The target was thiamine diphosphokinase from Clostridium.

Target sequence: MYIEKVLVICGGDMPSQELLEAEIISSQYVIAADKGGEVLYKYKRCPDLLVGDFDSIDNKTIDYFKQRNTPIEKYPMEKDFTDGEMAVEKAIAMNPQEIVLLGCNGARLDHVFSSIGLLYKVLKSNIRAYIKNDNNTIFLSDRSTCINPKKEYADRKLSVLPYGAEVTNLTIKGAKYPLNNFQLRIGDMLTVSNEFIGCQVDITFDSGILIIFLSKD

Starting binder: MIILKDLGFGVDVVVVFKKKKDNKTYLAGRVFTKENELLPFHAVFEDDGKLISESYPNKDLLKKVFEKLNQ

Computed backbone of the complex, before any changes:
């Protein structure tokens, strides 16, 4: 099997149909984690794999996937991993170029914050990873990167924060509020809500890991 | 993305991935009835159209997809 992009759908807030369908059609493999299967059932779509302990997913939804011969991997309720972690490990094992995660946000902020750990796990496997919902695209970078302001990003803010204690000599070129050799430390907020001005944005730094947000209201 | 209709199997197919590497063609696709999506497929073909790996029950559908892509 040759897989370039894997989509993982977690059990948080459902993405819109538009976002879900755009990500499904651009992916070669789709994994639903537990309650993440509900949005697929809602829109009559079918994943390649359903994983989890299935303590929060409706039996009707599981039956829908069984009728379609969807592979289902059930894990015990007593587990060392979250359903999201298990799904991400499955995705990493396929050695894709990219993993996109949907359904990582919800009312519990501890879950939202901990989902950044899923991005970190993928980063350490040298795979590009993105958390997406209708208002946000989030990724980590441990090296210089560039962002082209596509039409879908035109109304988004660009925010960067450190993942860890600091990011050294941070330089941002091509954004409305450029930076030159800035020492970004945990707690700094100067780097939040930057803007695109129609140019490619180049982000360089010497050490550290950035959390990068492309967000809109 | 390549949309294939009228394949003779009661479904439409959306080919979401096609890559040619080392004299093999790698395919992934999504399969639709009028009402819903069925199990997605993954397939590997040799250049001559020989199916050498698949993840889908209906091999004849996969062979038809390969034929259409090479017209």
């Amino acid at each position: 099997m040759y897989i370039e992009k894997v989509l993982v759908i977690c059990g948080g807030d459902m993405p819109s149909q538009e976002l879900l369908e755009a990500e499904i059609i651009s992916s070669q493999y789709v994994i639903a984690a537990d309650k993440g299967g509900e949005v697929l059932y809602k829109y009559k779509r079918c994943p390649d794999l359903l994983v989890g302990d299935f303590d929060s997913i409706d039996n009707k939804t599981i039956d829908y996937f069984k009728q379609r011969n969807t592979p289902i991997e059930k894990y015990p309720m007593e587990k060392d991993f979250t359903d999201g972690e298990m799904a991400v490990e499955k995705a990493i094992a396929m050695n894709p170029q990219e993993i996109v995660l949907l359904g990582c946000n919800g009312a519990r902020l501890d879950h939202v914050f901990s989902s950044i750990g899923l991005l970190y796990k993928v980063l350490k496997s040298n795979i590009r990873a993105y958390i997406k919902n209708d208002n946000n695209t989030i990724f980590l970078s441990d090296r210089s990167t560039c962002i082209n302001p596509k039409k879908e990003y035109a109304d988004r803010k660009l925010s960067v924060l450190p993942y860890g204690a600091e990011v050294t000599n941070l330089t941002i070129k091509g954004a409305k509020y450029p930076l030159n050799n800035f020492q970004l430390r945990i707690g700094d907020m100067l780097t939040v809500s930057n803007e695109f001005i129609g140019c490619q944005v180049d982000i360089t730094f010497d050490s550290g890991i950035l959390i990068i947000f492309l967000s809109k209201d | 993305m390549i949309i294939l209709k009228d394949l003779g199997f009661g479904v439409d197919v959306v080919v979401v991935f096609k890559k040619k590497k080392d004299n093999k063609t790698y395919l992934a696709g999504r399969v639709f009835t009028k009402e819903n999506e069925l199990l997605p497929f993954h397939a590997v073909f040799e250049d001559d159209g020989k199916l050498i790996s698949e993840s889908y029950p209906n091999k004849d559908l996969l062979k038809k997809v390969f034929e259409k892509l090479n017209q």

All structures and changes in binding described here were computed by a model, not measured.

## Round 1: E37Y

E37Y was expected to weaken the complex greatly. The binder's Glu37, on strand 4, had formed a salt bridge with target Arg45 and hydrogen bonds to the backbone of Lys44 and Cys46. The variant could not be placed reliably, perhaps because tyrosine is bulkier and lacks the negative charge.

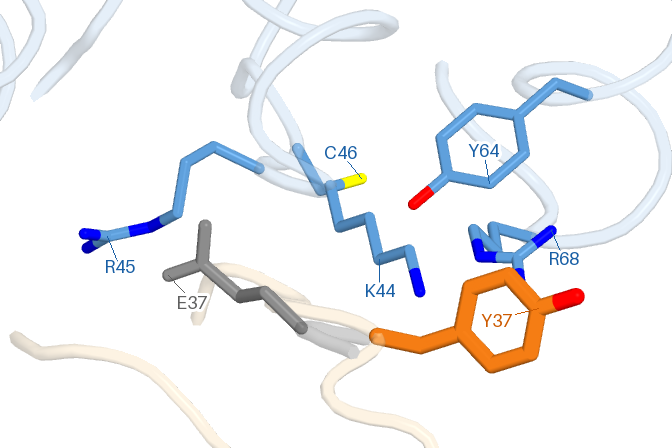
E37Y laid onto the reference pose near target Lys44, Arg45 and Cys46, with the old side chain gray, the new one orange and target residues blue. The close-ups each come from a single predicted structure, whose polar contacts are dashed; only those that persist from model to model count as bonds in the text.

## Round 2: A28H

All told, the A28H variant was predicted to bind about as well as the reference. Binder Ala28, on strand 3, had touched target Gln28. Histidine also reached target Met1 and hydrogen-bonded to the Tyr2 backbone. However, binder His42 lost its bond to the Gln28 backbone, which may have offset the gain.

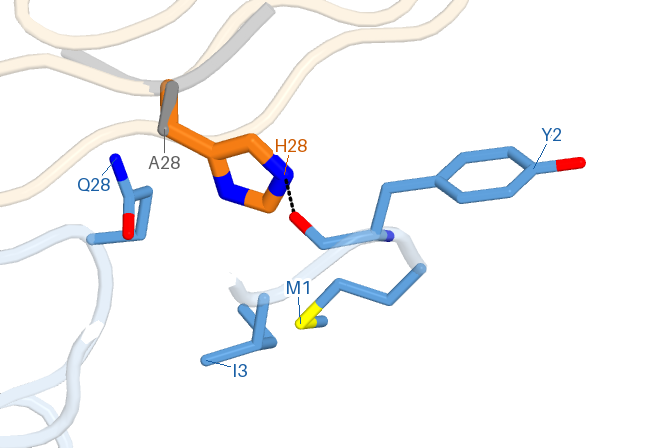
A28H beside target Met1, Tyr2 and Gln28.

## Round 3: E37Q

The binder bearing E37Q was modelled as engaging the target far less tightly than the reference, and its position was uncertain. Glutamine is nearly the same shape as glutamate but cannot form the salt bridge to target Arg45, suggesting that the charge itself mattered.

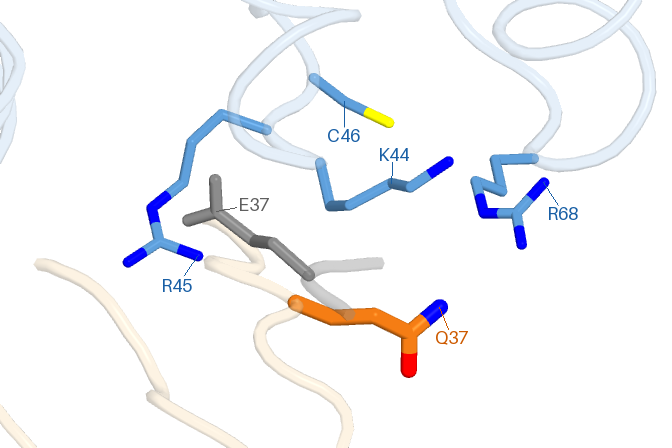
E37Q near target Lys44, Arg45 and Cys46.

## Round 4: M1L/V16E

For M1L/V16E, the computed result was much weaker binding. Binder Met1, in a loop, and Val16, on strand 2, had both rested against target Ile25. No dependable complex emerged. A carboxylate beside that nonpolar side chain was a plausible cause, though neither replacement was tested alone.

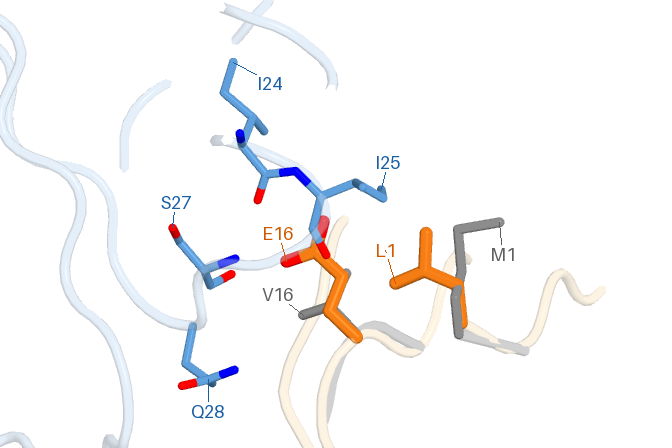
M1L/V16E laid onto the reference pose near target Ile24 and Ile25.

## Round 5: K21W/P40K

Against the reference, K21W/P40K was predicted to be far weaker. Binder Lys21, on strand 2, had only grazed target Tyr2, while Pro40, on strand 4, lay against Cys46, Pro47 and Asp48. The model found no convincing placement. Exchanging proline's compact ring for a long, charged chain may have spoiled the fit, but the tryptophan could also have contributed.

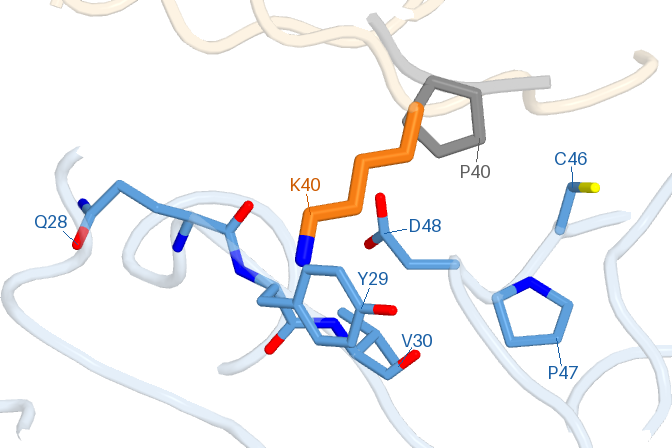
P40K laid onto the reference pose near target Cys46, Pro47 and Asp48.

## Round 6: A28F

A28F was expected to leave the complex about as stable as before. Phenylalanine kept the contact with target Gln28 and added Met1 and Ile3, while binder Arg30 gained a hydrogen bond to the target's Ile24 backbone. Binder His42 lost its hold on target Met1 and Gln28. As in round 2, a ring here seemed to gain contacts at His42's expense.

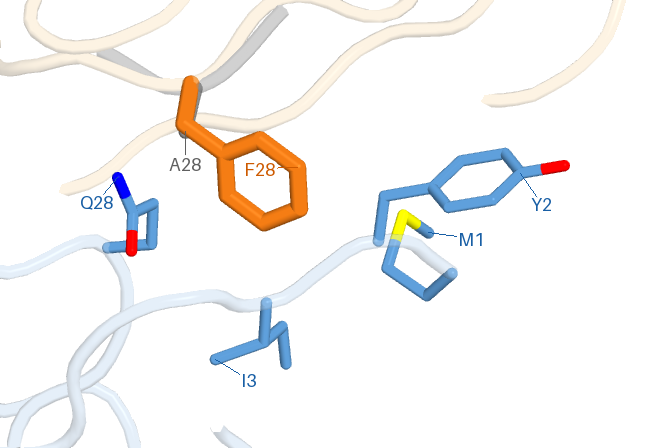
A28F beside target Met1, Ile3 and Gln28.

## Round 7: F32M/P40L

Overall, the F32M/P40L variant was predicted to bind much more weakly. Binder Phe32, on strand 3, had leaned on target Arg45, which methionine hardly reached. Leu40 kept proline's partners and added target Val30, and binder Arg30 gained a bond to the Ile24 backbone. Those additions evidently did not compensate, perhaps for the lost aromatic face or proline's rigidity.

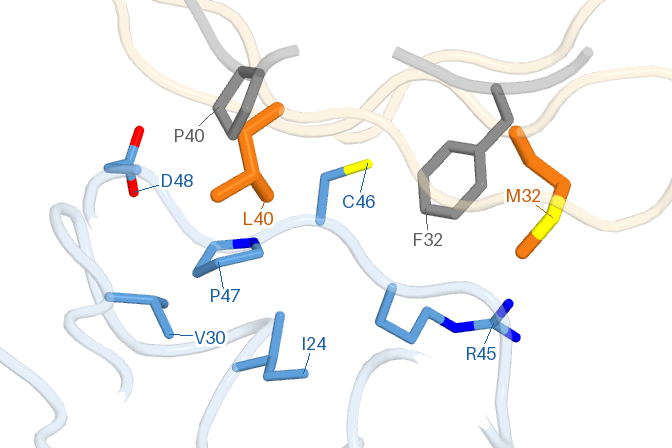
F32M/P40L near target Val30, Arg45, Cys46, Pro47 and Asp48.

## Round 8: M1N/E37R

With M1N/E37R, the binder was predicted to hold the target far less tightly, and no reliable arrangement was found. Asparagine replaced the nonpolar side chain that had touched target Ile25, and arginine put a positive charge where Glu37 had paired with target Arg45. Repulsion was a likely contributor, although the effects were not separated.

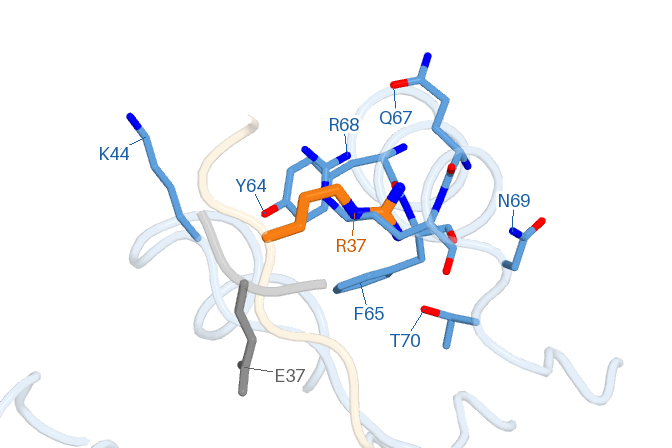
E37R laid onto the reference pose near target Lys44, Tyr64 and Arg68.

## Round 9: E37I

The calculation for E37I gave much weaker binding, with no trustworthy placement. Isoleucine suits a strand but offers nothing to pair with target Arg45. Like tyrosine and glutamine, it pointed to a need for negative charge at this binder position.

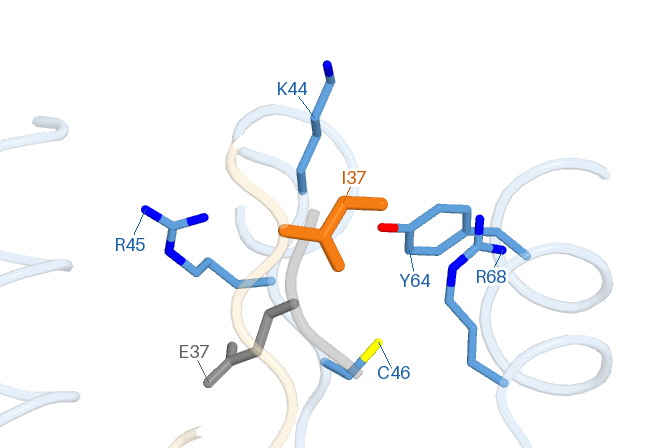
E37I near target Lys44, Arg45 and Cys46.

## Round 10: R30W

Compared with the reference, R30W was far weaker in prediction. Binder Arg30, on strand 3, had lain against target Ile24 and hydrogen-bonded to the Cys46 backbone, despite the like charge of nearby Arg45. The variant had no well-defined position. A rigid indole probably could not copy arginine's flexible reach to backbone oxygens.

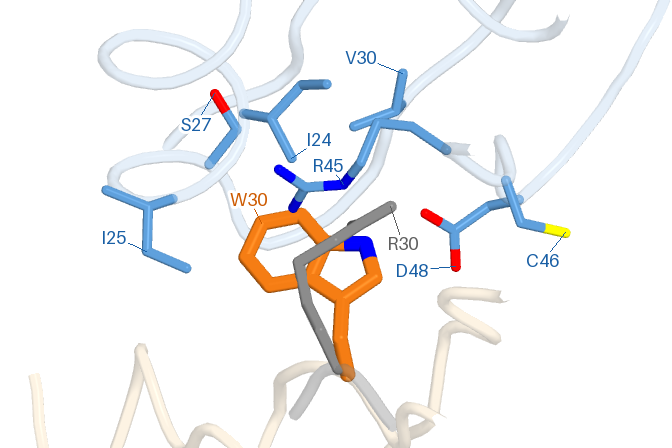
R30W laid onto the reference pose near target Ile24, Arg45 and Cys46.

## Round 11: E35D/N70K

E35D/N70K was expected to strengthen the complex, and it became the reference. Binder Glu35, in a loop, had only brushed target Lys44, whereas the shorter Asp35 hydrogen-bonded to it through the backbone. Position 70, in the binder's helix, made no lasting target contact before or after. The new bond may have helped, but neither replacement was isolated.

In this reference, binder Glu37 paired with target Arg68 instead of Arg45, and binder Arg30 bonded to the backbone of Ile24 and Ser27.

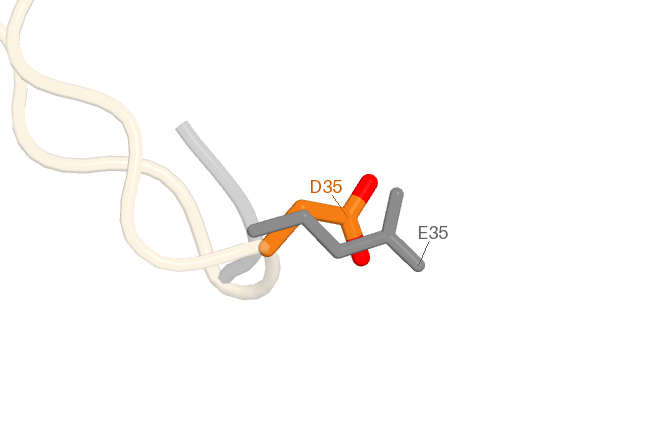
E35D, with no target residue close enough to be drawn.

## Round 12: K19I/K21L

On balance, the K19I/K21L variant was predicted to bind much like the new reference. On binder strand 2, Ile19 lay against target Tyr2 as lysine had, but Leu21 gave up Lys21's packing and hydrogen bond with that residue. Nearby contacts shifted: binder Val15 took over from Met1 and Val16 at target Ile25, and Phe17 traded Tyr2 for Ser26. Neither lysine appeared essential.

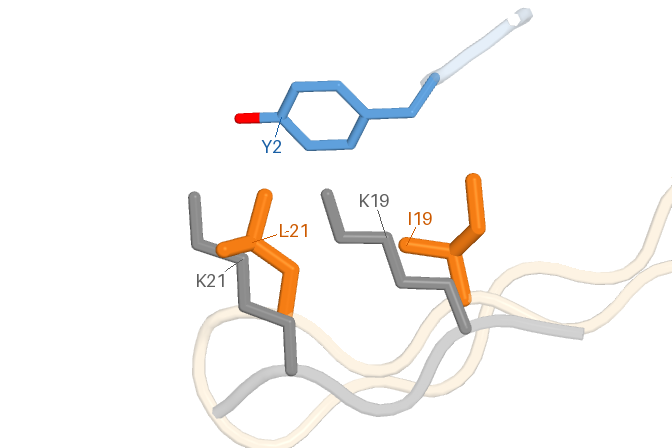
K19I/K21L near target Tyr2.

## Round 13: F17Y/P40A

The binder carrying F17Y/P40A was modelled as engaging the target far less tightly than the reference. On strand 2, Tyr17 kept phenylalanine's contacts with target Tyr2, Glu4 and Gln28, though binder Lys21 lost its hydrogen bond to Tyr2. Ala40 scarcely reached target Cys46 and Asp48, where proline had packed. That loss seemed the likelier cause, but remained unproven.

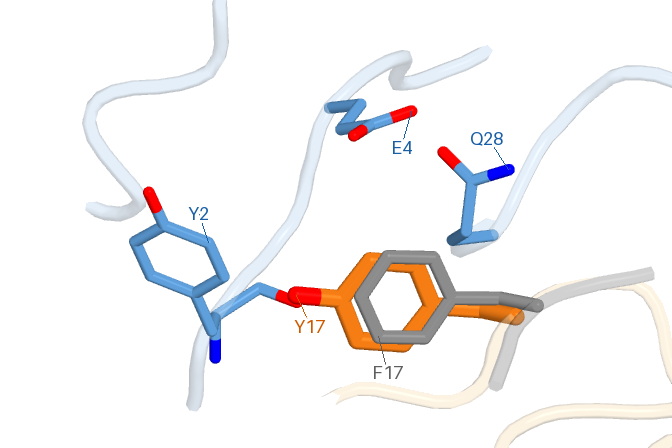
F17Y beside target Tyr2, Glu4 and Gln28.

## Round 14: R30N/L39M

For R30N/L39M, the computed result was weaker binding, in a different pose. Binder Arg30's bonds to the target's Ile24 and Ser27 backbone gave way to one from Asn30 to target Gln17. On strand 4, Leu39 had touched target Cys46, but methionine found no stable partner. Asparagine may have been too short to hold the original arrangement.

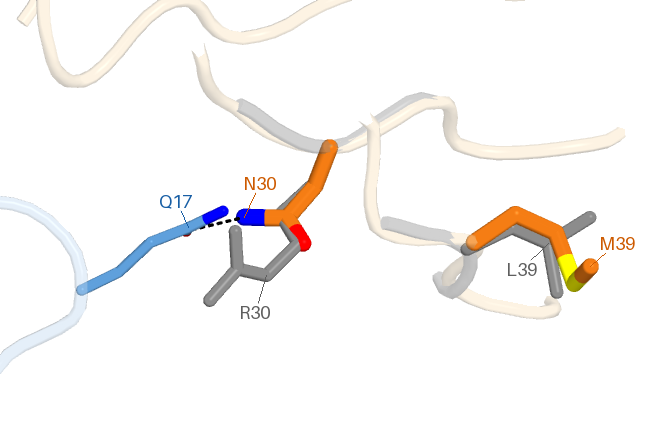
R30N/L39M near target Gln17, with the old binder laid onto the new pose.

## Round 15: R30K/E37F

Relative to the reference, R30K/E37F was predicted to be far weaker and could not be positioned reliably. Lysine kept binder Arg30's charge but not its branched hydrogen-bonding tip. Phenylalanine could not reproduce Glu37's salt bridge to target Arg68 or its hydrogen bond to Tyr64. Changing Glu37 alone had been so costly that little could be concluded about lysine.

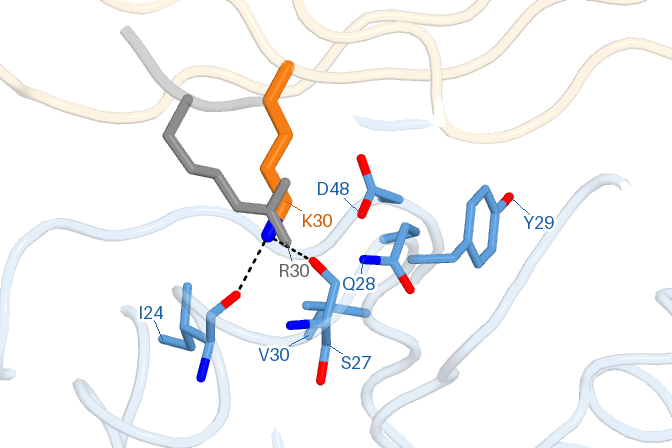
R30K near target Ile24 and Ser27.

## Round 16: R30L/E37Q

R30L/E37Q was expected to weaken the complex severely, and no credible placement emerged. Leucine's side chain could not hydrogen-bond to the target's Ile24 and Ser27 backbone, and glutamine removed the charge facing Arg68. Given round 3, E37Q alone might have accounted for the result.

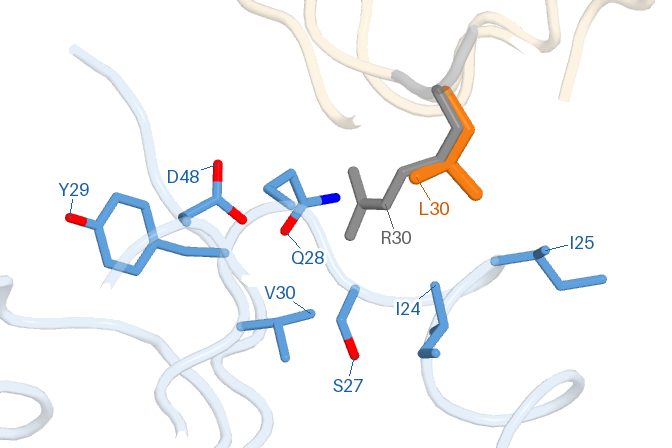
R30L laid onto the reference pose near target Ile24 and Ser27.

## Round 17: L38Q/H42P

Taken together, L38Q/H42P gave a variant predicted to bind far more weakly, with an uncertain position. On strand 4, binder Leu38 had packed against target Arg45 and paired backbone to backbone with Lys44 and Cys46. His42 had touched target Met1 and hydrogen-bonded to Asp48 and the Gln28 backbone. Proline cannot supply those bonds and may have distorted the strand, while glutamine made position 38 polar. Either could have been responsible.

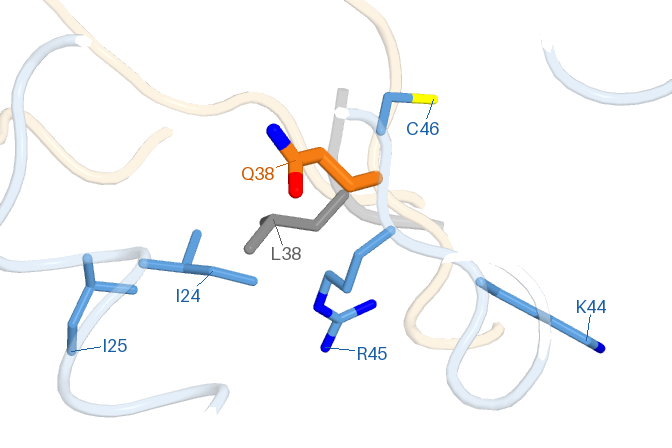
L38Q near target Lys44, Arg45 and Cys46.

## Round 18: L38M

The binder bearing L38M was predicted to engage the target more tightly than the reference, and replaced it. Methionine kept the backbone pairing with target Lys44 and Cys46 and the contact with Arg45, and also reached Ile24. Its longer, flexible, nonpolar chain probably filled that space better. Elsewhere, binder Val14 gained contact with target Ile25, Asn36 a hydrogen bond to Arg45, and Glu37 packing against Tyr64.

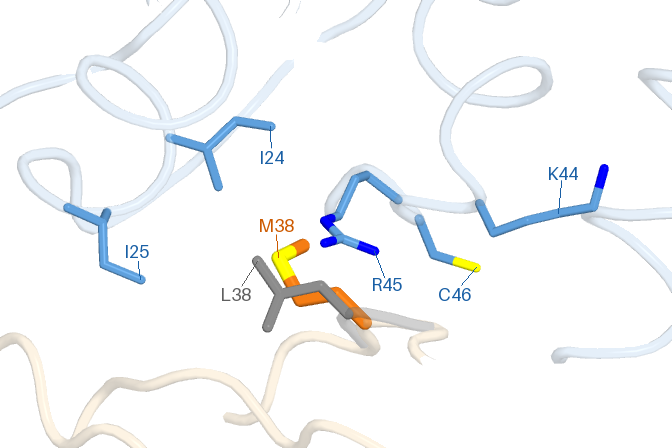
L38M beside target Ile24, Lys44, Arg45 and Cys46.

## Final design

The best design carried E35D/L38M/N70K. It had a confidently modelled interface and was predicted to bind far better than the starting binder.

Final binder: MIILKDLGFGVDVVVVFKKKKDNKTYLAGRVFTKDNEMLPFHAVFEDDGKLISESYPNKDLLKKVFEKLKQ

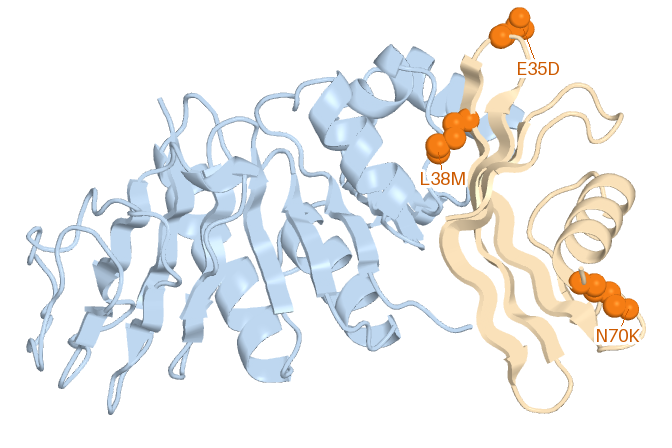
The final complex, with the target pale blue, the binder pale orange and side chains that differ from the start as orange spheres.

The predictions favored a binder whose strand 4 paired with the target backbone at Lys44 and Cys46. On that strand they favored glutamate at 37, facing a target arginine, and methionine at 38, reaching Ile24. Arginine at 30 suited the target's backbone oxygens around Ile24 and Ser27. Evidence from paired replacements also supported keeping Pro40 against target Cys46 and Asp48, hydrogen-bonding His42, nonpolar Val16 and aromatic Phe32 by target Ile25, and the Asp35/Lys70 combination.

Larger rings at binder position 28 and nonpolar residues at 19 and 21 were tolerated without predicted gain. The results argued most clearly against removing the negative charge at 37 or putting tryptophan at 30, and more tentatively against a charge at 16, proline at 42 or any of the replacements tried at 40.